# Mutations in an antibody Fv against AB1gp38

The target was AB1gp38: MTQSYSKDEMKEKFLSGMRCLVDYWSKQAGSDKDKLEGLSHSILCMIDGVSSAMPCAIDLVLRPHPDDKQYHIDNEEQWVEDGMCINDDVYLHEGFYK

The starting Fv, numbered sequentially along each chain: VH: QVQLQESGPGLVKPSETLSLTCTVSGFSVSGQYWHWVRQAPGKGLEWLGVIRRKGSTTYNTPFTSRLTISVDTSKNQFSLKLSSVTAADTAVYYCAREEESYFDHWGQGTLVTVSS VL: EIVLTQSPDFQSVTPKEKVTITCRASQSVFFFLHWYQQKPDQSPKLLIKHTSGLQSGIPSRFSGSGSGTDFTLTINSLEAEDAATYYCQQTVSSPITFGQGTKLEIK

Structure prediction before any mutation:
Amino acid sequence: MTQSYSKDEMKEKFLSGMRCLVDYWSKQAGSDKDKLEGLSHSILCMIDGVSSAMPCAIDLVLRPHPDDKQYHIDNEEQWVEDGMCINDDVYLHEGFYK
Amino acid sequence: QVQLQESGPGLVKPSETLSLTCTVSGFSVSGQYWHWVRQAPGKGLEWLGVIRRKGSTTYNTPFTSRLTISVDTSKNQFSLKLSSVTAADTAVYYCAREEESYFDHWGQGTLVTVSS
Amino acid sequence: EIVLTQSPDFQSVTPKEKVTITCRASQSVFFFLHWYQQKPDQSPKLLIKHTSGLQSGIPSRFSGSGSGTDFTLTINSLEAEDAATYYCQQTVSSPITFGQGTKLEIK
Repeated sequence: MTQSYSKDEMKEKFLSGMRCLVDYWSKQAGSDKDKLEGLSHSILCMIDGVSSAMPCAIDLVLRPHPDDKQYHIDNEEQWVEDGMCINDDVYLHEGFYK
Repeated sequence: QVQLQESGPGLVKPSETLSLTCTVSGFSVSGQYWHWVRQAPGKGLEWLGVIRRKGSTTYNTPFTSRLTISVDTSKNQFSLKLSSVTAADTAVYYCAREEESYFDHWGQGTLVTVSS
Repeated sequence: EIVLTQSPDFQSVTPKEKVTITCRASQSVFFFLHWYQQKPDQSPKLLIKHTSGLQSGIPSRFSGSGSGTDFTLTINSLEAEDAATYYCQQTVSSPITFGQGTKLEIK
């Protein structure tokens, strides 16, 4: 019998994956900074779809509050456009050390 | 248990195109990054290129004009085509899966000889 | 392109002894230095990932250390089945590169 993952199952896969990465990197040699950077890179791999901890990639999509754009325009400030995906053409883990 | 298996002709004539297929079992080809690496007889490992899960590719500089890596999701395979081959392209060709930057699974390798 | 230089190229070793293989990168590779074992007529097998992370199923006699540009693979008590060629690999930047290899033989 085959069915899709539920939302709760996917939440738990993501959280469990993060806990496993914390455990993994806490045991590695290196400075605290090395381990924190390693953990950060591995989380980006989970998001970008280069980690077997997740059965799929995760698109990071920017969702500003709908009223924010006009507020910022009125104050001559930059705003965030709704719906931009920041990891669909340049993968975040590949850019972490640029 | 993820397994990778290279297949294709073992003999290719000079100036022709080397074509190999990596068949993936135990994992979806669309779920990871996939690499080709080769090893000339008695020599070290040489990275050829990668195809990412959304189809973007990066090739090692000497191969950018001759190499094409592609994926066939319906067959759970990815492939290599290397055009205009010479004897210098004689090598064992490996496919590999990337997990968090490292290559955790490799195929058995297939020897391709370029000879008249 | 990041060049990885291994040392030594070849080493003949007595069982039970400690073996050290080094890999020097031409520029920092941070923690993206991995080690592979390749036995004759076999494909490479991952031993150590991210400088010091032991891969599942690999005996604990293998360990990795280092940082930045200088890295070491250690085999604490050499076993006969450890006769192989060992490669380091960097994956911090494209093109991905490997060291030239270190061949270990058993005396």

All structures and binding outcomes here were computed predictions rather than measurements.

1. The light K49I mutation was predicted to leave affinity essentially unchanged. This framework lysine had rested against target Y24, a helical residue that the shorter isoleucine only grazed. Several contacts shifted elsewhere, but close packing at light 49 seemed to matter little. The starting design was retained.

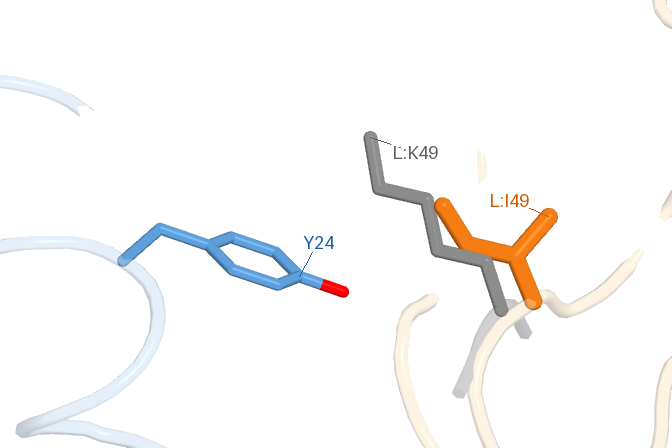
Light K49I beside target Y24, with the old side chain in gray, the new one in orange and the target in blue. Throughout, dashed lines are the polar contacts of just the one model drawn; some don't hold up in repeat predictions, and the text doesn't count them.

2. The variant with light F30L and F31T performed far worse in prediction than the starting design. Light F30 had touched target Y97, while light F31 had spread across target W25, E37, G38, H41 and Y97. The variant could not be placed reliably on the target, so its contacts were unknown. A small, polar threonine may have covered that surface poorly, although the two mutations were not separated. Neither was kept.

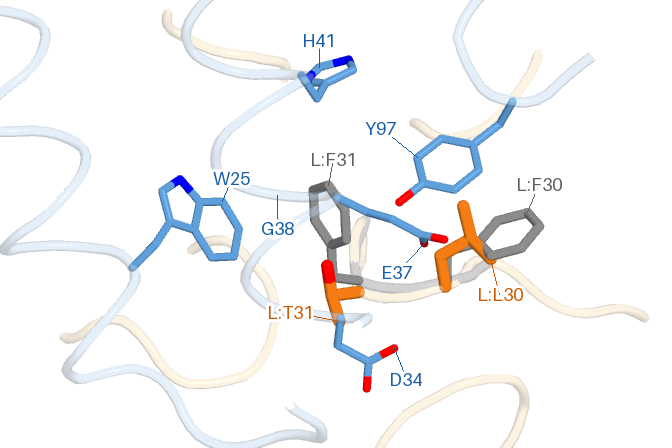
Light F30L and F31T laid onto the earlier design's pose, with target W25, D34, E37, G38, H41 and Y97.

3. Light F30K came out as a probably neutral change in predicted binding. The lysine still lay against target Y97, presumably because its methylene groups could stand in for the ring. A few contacts disappeared elsewhere at no evident cost, including the hydrogen bond from heavy Y33 to target E94. The starting design remained the best so far.

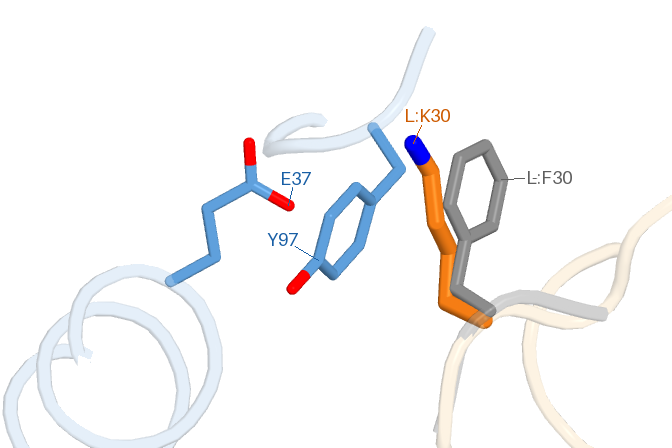
Light F30K with target E37 and Y97.

4. The binder bearing heavy Y33F was predicted to engage the target more tightly than the starting design. In CDR-H1, the phenylalanine kept the tyrosine's packing against target V50, Y91 and H93 but gave up the hydrogen bond to target E94. Its neighbours also rearranged: heavy Q32, R53 and K54 gained hydrogen bonds to the target backbone at V50, G49 and D88, respectively, while heavy R53 left target A57 and heavy K54 lost its salt bridge to target D59. The ring was apparently the useful part, and removing the hydroxyl may have let the surrounding loops settle better. This became the best design so far.

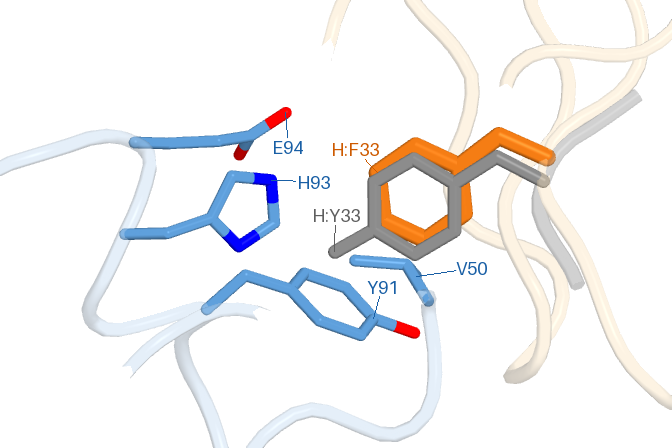
Heavy Y33F among target V50, Y91, H93 and E94.

5. With heavy R52H and light F32Y in place, predicted binding fell sharply. Heavy R52 in CDR-H2 had lain against target Y91 and formed a salt bridge with target E94, and light F32 had contacted target H41 and Y97. No dependable model of the new complex emerged. A shorter, mostly neutral histidine would be unlikely to preserve the salt bridge, but the added hydroxyl at light 32 could also have been responsible. Both mutations were dropped.

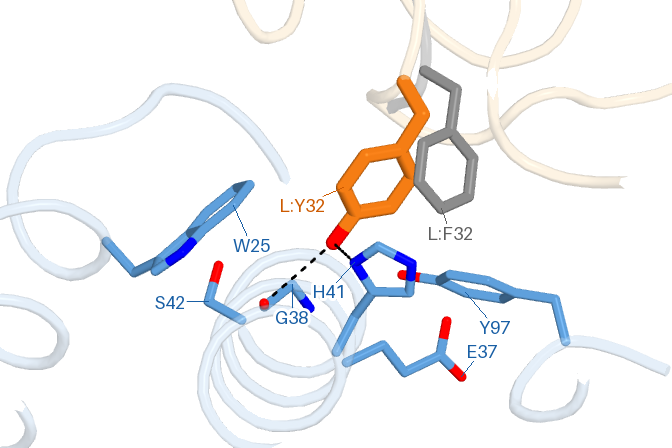
Light F32Y with target W25, E37, G38, H41, S42 and Y97.

6. Incorporating light F31L and F32L boosted predicted affinity. Light L31 had a smaller footprint than the phenylalanine, touching target W25 and D34, while light L32 held on to target H41 and Y97. Light V92 also reached target Y97, although heavy Q32 and K54 lost the backbone hydrogen bonds gained in round 4. The leucines may have fitted CDR-L1 against the helical surface more comfortably while keeping it hydrophobic. Neither could be credited alone, and both were carried forward alongside heavy F33.

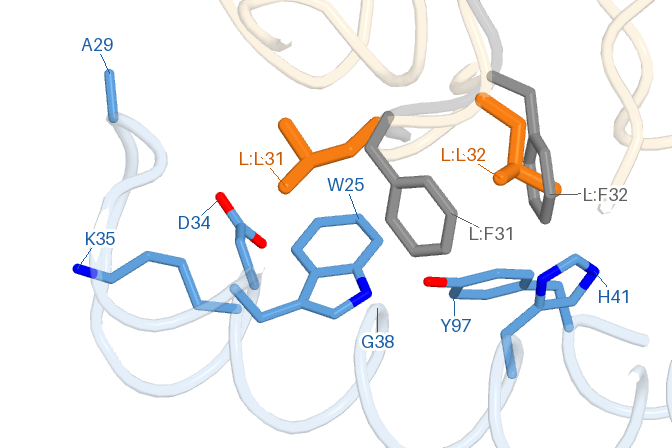
Light F31L and F32L with target W25, A29, D34, K35, G38, H41 and Y97.

7. Tried on this new background, light F30K performed on par with the best design so far in predicted binding. The lysine preserved the contact with target Y97 and this time added a salt bridge to target E37. That ion pair may have done little more than repay the cost of taking the charges out of water. Light F30 stayed.

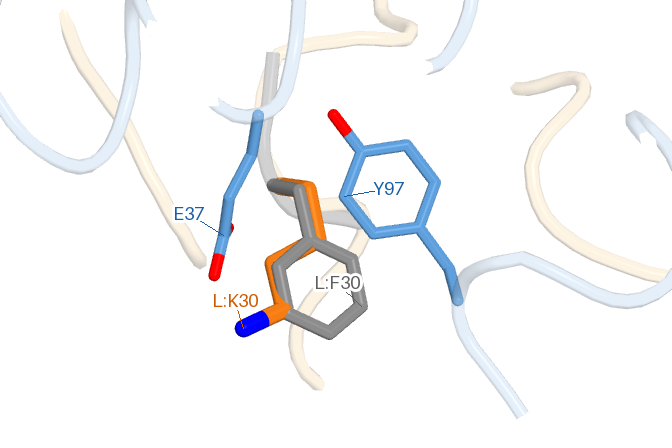
Light F30K next to target E37 and Y97.

8. Light L32W was computed to give a probably weaker binder. The tryptophan retained the leucine's contacts with target H41 and Y97 and also reached target G38. Since this was the only mutation, the result suggested that an indole was too bulky to sit well against the helix, despite touching more of it. The leucine was kept.

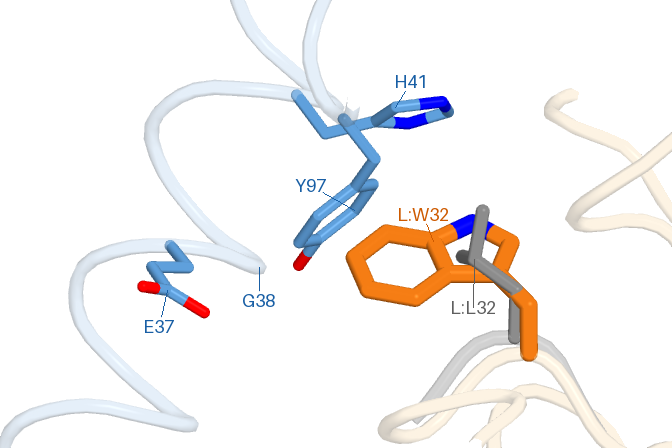
Light L32W with target E37, G38, H41 and Y97.

9. The binder bearing heavy K54T and light L32V was predicted to hold the target far less tightly than the best design so far. By this stage heavy K54 had been hydrogen bonded to the backbone of target N87. Threonine lost that bond, though it stayed against target Y91 and added a hydrogen bond there, and heavy R53 slipped off the same tyrosine. Light V32 still reached target Y97 but no longer H41. Both replacements were plausibly too short, and neither was kept.

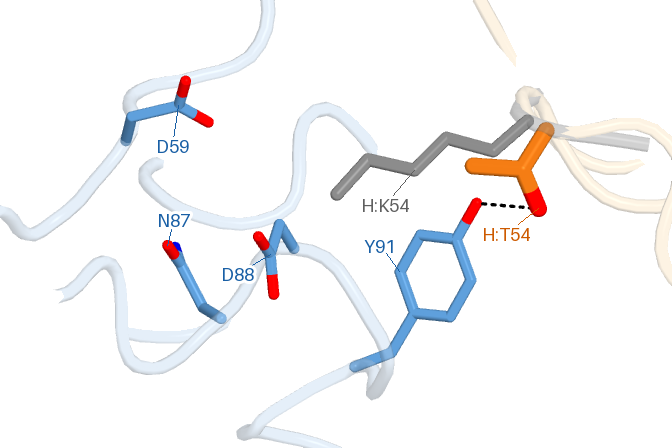
Heavy K54T with target D59, N87, D88 and Y91.

10. With heavy E100W and light F30I in place, predicted binding stayed level. In CDR-H3, the glutamate's hydrogen bonds to target S42 and S51 gave way to broad tryptophan packing against target L21, S42, C45, M46, S51 and A53. Heavy W100 gained a hydrogen bond to target S52 as heavy E99 lost one, and the main-chain bond from heavy 100 to target V50 survived. Light I30 still met target Y97. The exchange of polar contacts for hydrophobic ones looked roughly even, and the best design so far was unchanged.

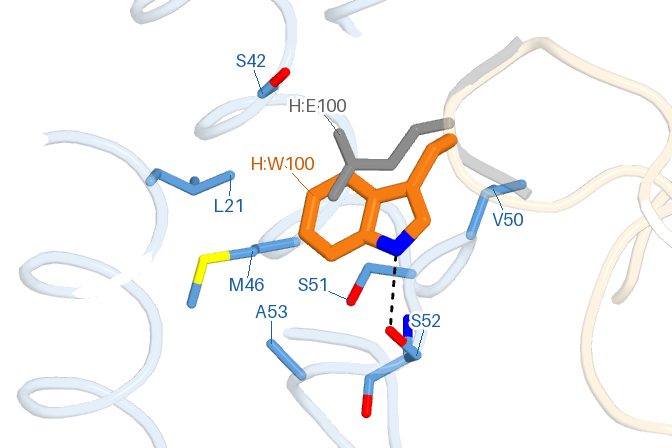
Heavy E100W with target L21, S42, M46, V50, S51, S52 and A53.

11. Incorporating heavy K54T and light G53I reduced predicted affinity. The threonine again bonded to target Y91 without reaching the N87 backbone, and heavy R53 again lost its packing against target Y91. In CDR-L2, isoleucine touched target Y24 and Q28, but the glycine's main-chain hydrogen bond to target Q28 disappeared, as did the bond from light S52 to the backbone of target A29. This round cast further suspicion on heavy T54 without isolating it. The pair was discarded.

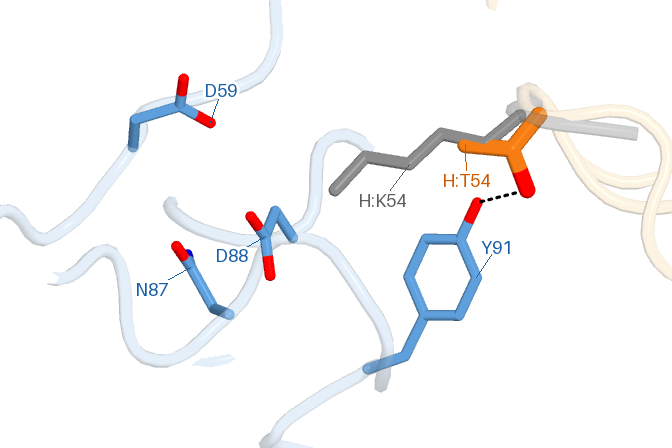
Heavy K54T near target D59, N87, D88 and Y91.

12. The variant with heavy E99D and light L32K was predicted to perform worse than the best design so far. Aspartate kept the hydrogen bonds to target S52 but lost the glutamate's packing against target S51 and S52. Light K32 still lay against target H41 and Y97 and even added a hydrogen bond to the histidine. The cost could have come from the shorter acid, from a charge in a site that suited leucine, or from both. Neither mutation went forward.

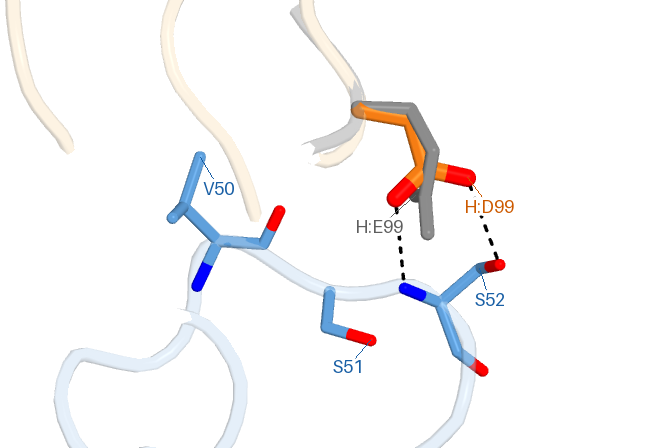
Heavy E99D with target V50, S51 and S52.

13. Heavy K54R with light I96W gave what was, by prediction, probably a better binder. Where the lysine had bonded to the target backbone at N87, arginine bonded at N87, D88 and V90, and it lay against target D88 as well as Y91. A guanidinium group is well suited to gathering the carbonyls of a loop in this way. Light 96 in CDR-L3 made no persistent target contact before or after, so the arginine was the likelier cause, though an indirect effect of the tryptophan could not be excluded. Both joined the best design so far.

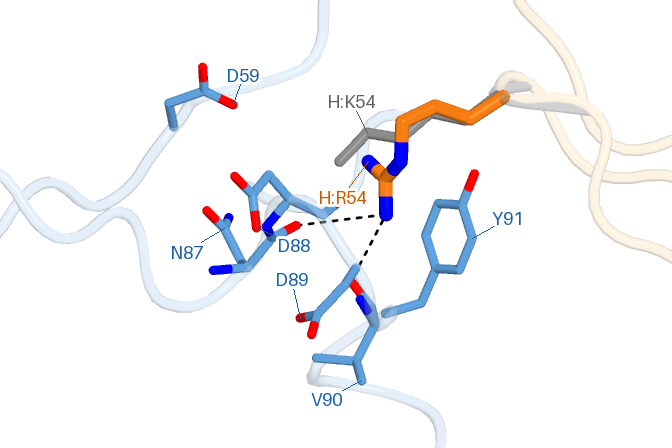
Heavy K54R with target D59, N87, D88, D89, V90 and Y91.

14. The binder bearing heavy F33Y and R54K was modelled as engaging the target less tightly than the best design so far. Both mutations restored starting residues. The tyrosine kept the ring contacts and bonded to the backbone of target D48, while the lysine abandoned the target's N87 to Y91 loop for a salt bridge with target D59. Heavy R52 and R53 also lost some of their earlier packing. The result agreed with rounds 4 and 13, and suggested that gripping the loop was worth more than the ion pair. Heavy F33 and R54 were retained.

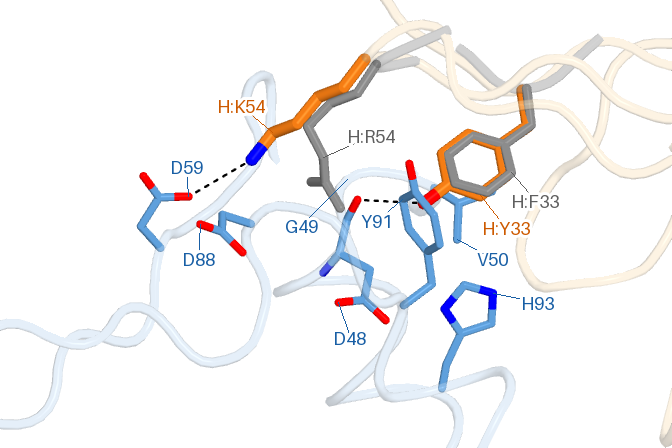
Heavy F33Y and R54K with target D48, G49, V50, D59, D88, Y91 and H93.

15. With heavy R53S and light H50T in place, predicted binding held steady. The serine gave up the arginine's contacts with target G49 and A57 and replaced packing against target Y91 with hydrogen bonds to it. Light T50 preserved the histidine's hydrogen bond to target Y24 and its contact with target W25, and the backbone of light K49 gained a bond to target Y24. The new polar contacts may have offset the lost bulk. The variant was not adopted.

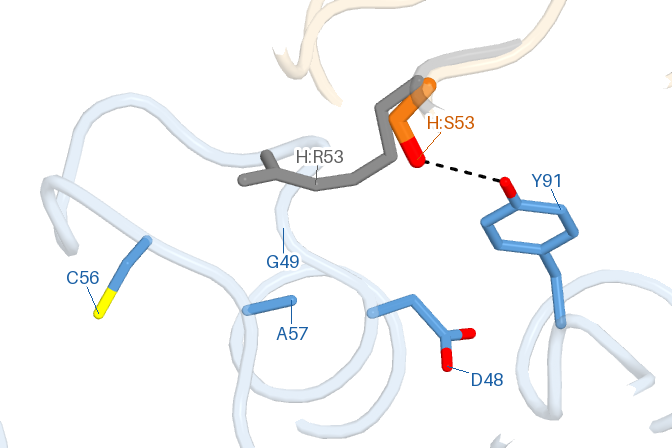
Heavy R53S with target D48, G49, C56, A57 and Y91.

The best design overall came from round 13 and carried heavy Y33F and K54R with light F31L, F32L and I96W. It was predicted to bind far better than the start, and its interface was modelled with confidence.

Its sequence was: VH: QVQLQESGPGLVKPSETLSLTCTVSGFSVSGQFWHWVRQAPGKGLEWLGVIRRRGSTTYNTPFTSRLTISVDTSKNQFSLKLSSVTAADTAVYYCAREEESYFDHWGQGTLVTVSS VL: EIVLTQSPDFQSVTPKEKVTITCRASQSVFLLLHWYQQKPDQSPKLLIKHTSGLQSGIPSRFSGSGSGTDFTLTINSLEAEDAATYYCQQTVSSPWTFGQGTKLEIK

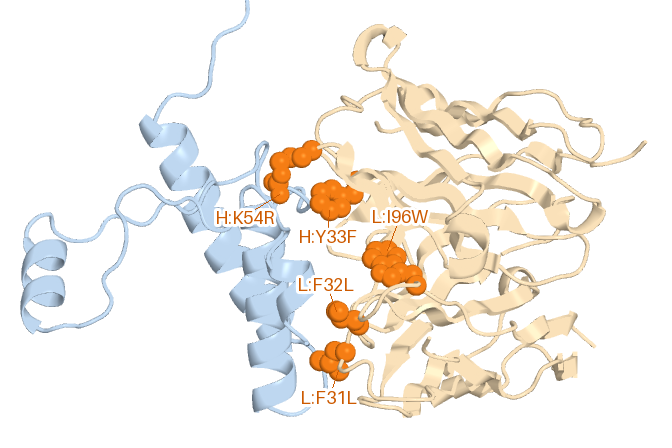
The whole final complex, with the target in pale blue, the binder in pale orange and the side chains that differ from the start as orange spheres.

On the heavy chain, the predictions favored phenylalanine over tyrosine at 33, against target V50, Y91 and H93, and a long hydrogen-bond donor at 54, where arginine engaged the target backbone from N87 to V90. Heavy R52 paired with target E94, while heavy E98, E99 and E100 held the target's V50 to S52 loop. On the light chain, they favored medium-sized hydrophobic residues at 31 and 32, facing target D34, H41 and Y97, with CDR-L2 supplying hydrogen bonds to target Y24, Q28 and A29.

Light 30 and 49 tolerated substitution, as did heavy 53, heavy 100 and light 50 within the pairs tried. The clearest thing to avoid was tryptophan at light 32. Heavy H52, T54 and D99, light T31 and I53, and tyrosine, valine or lysine at light 32 all appeared in variants predicted to bind more weakly, although each came with a second mutation that could have shared the blame.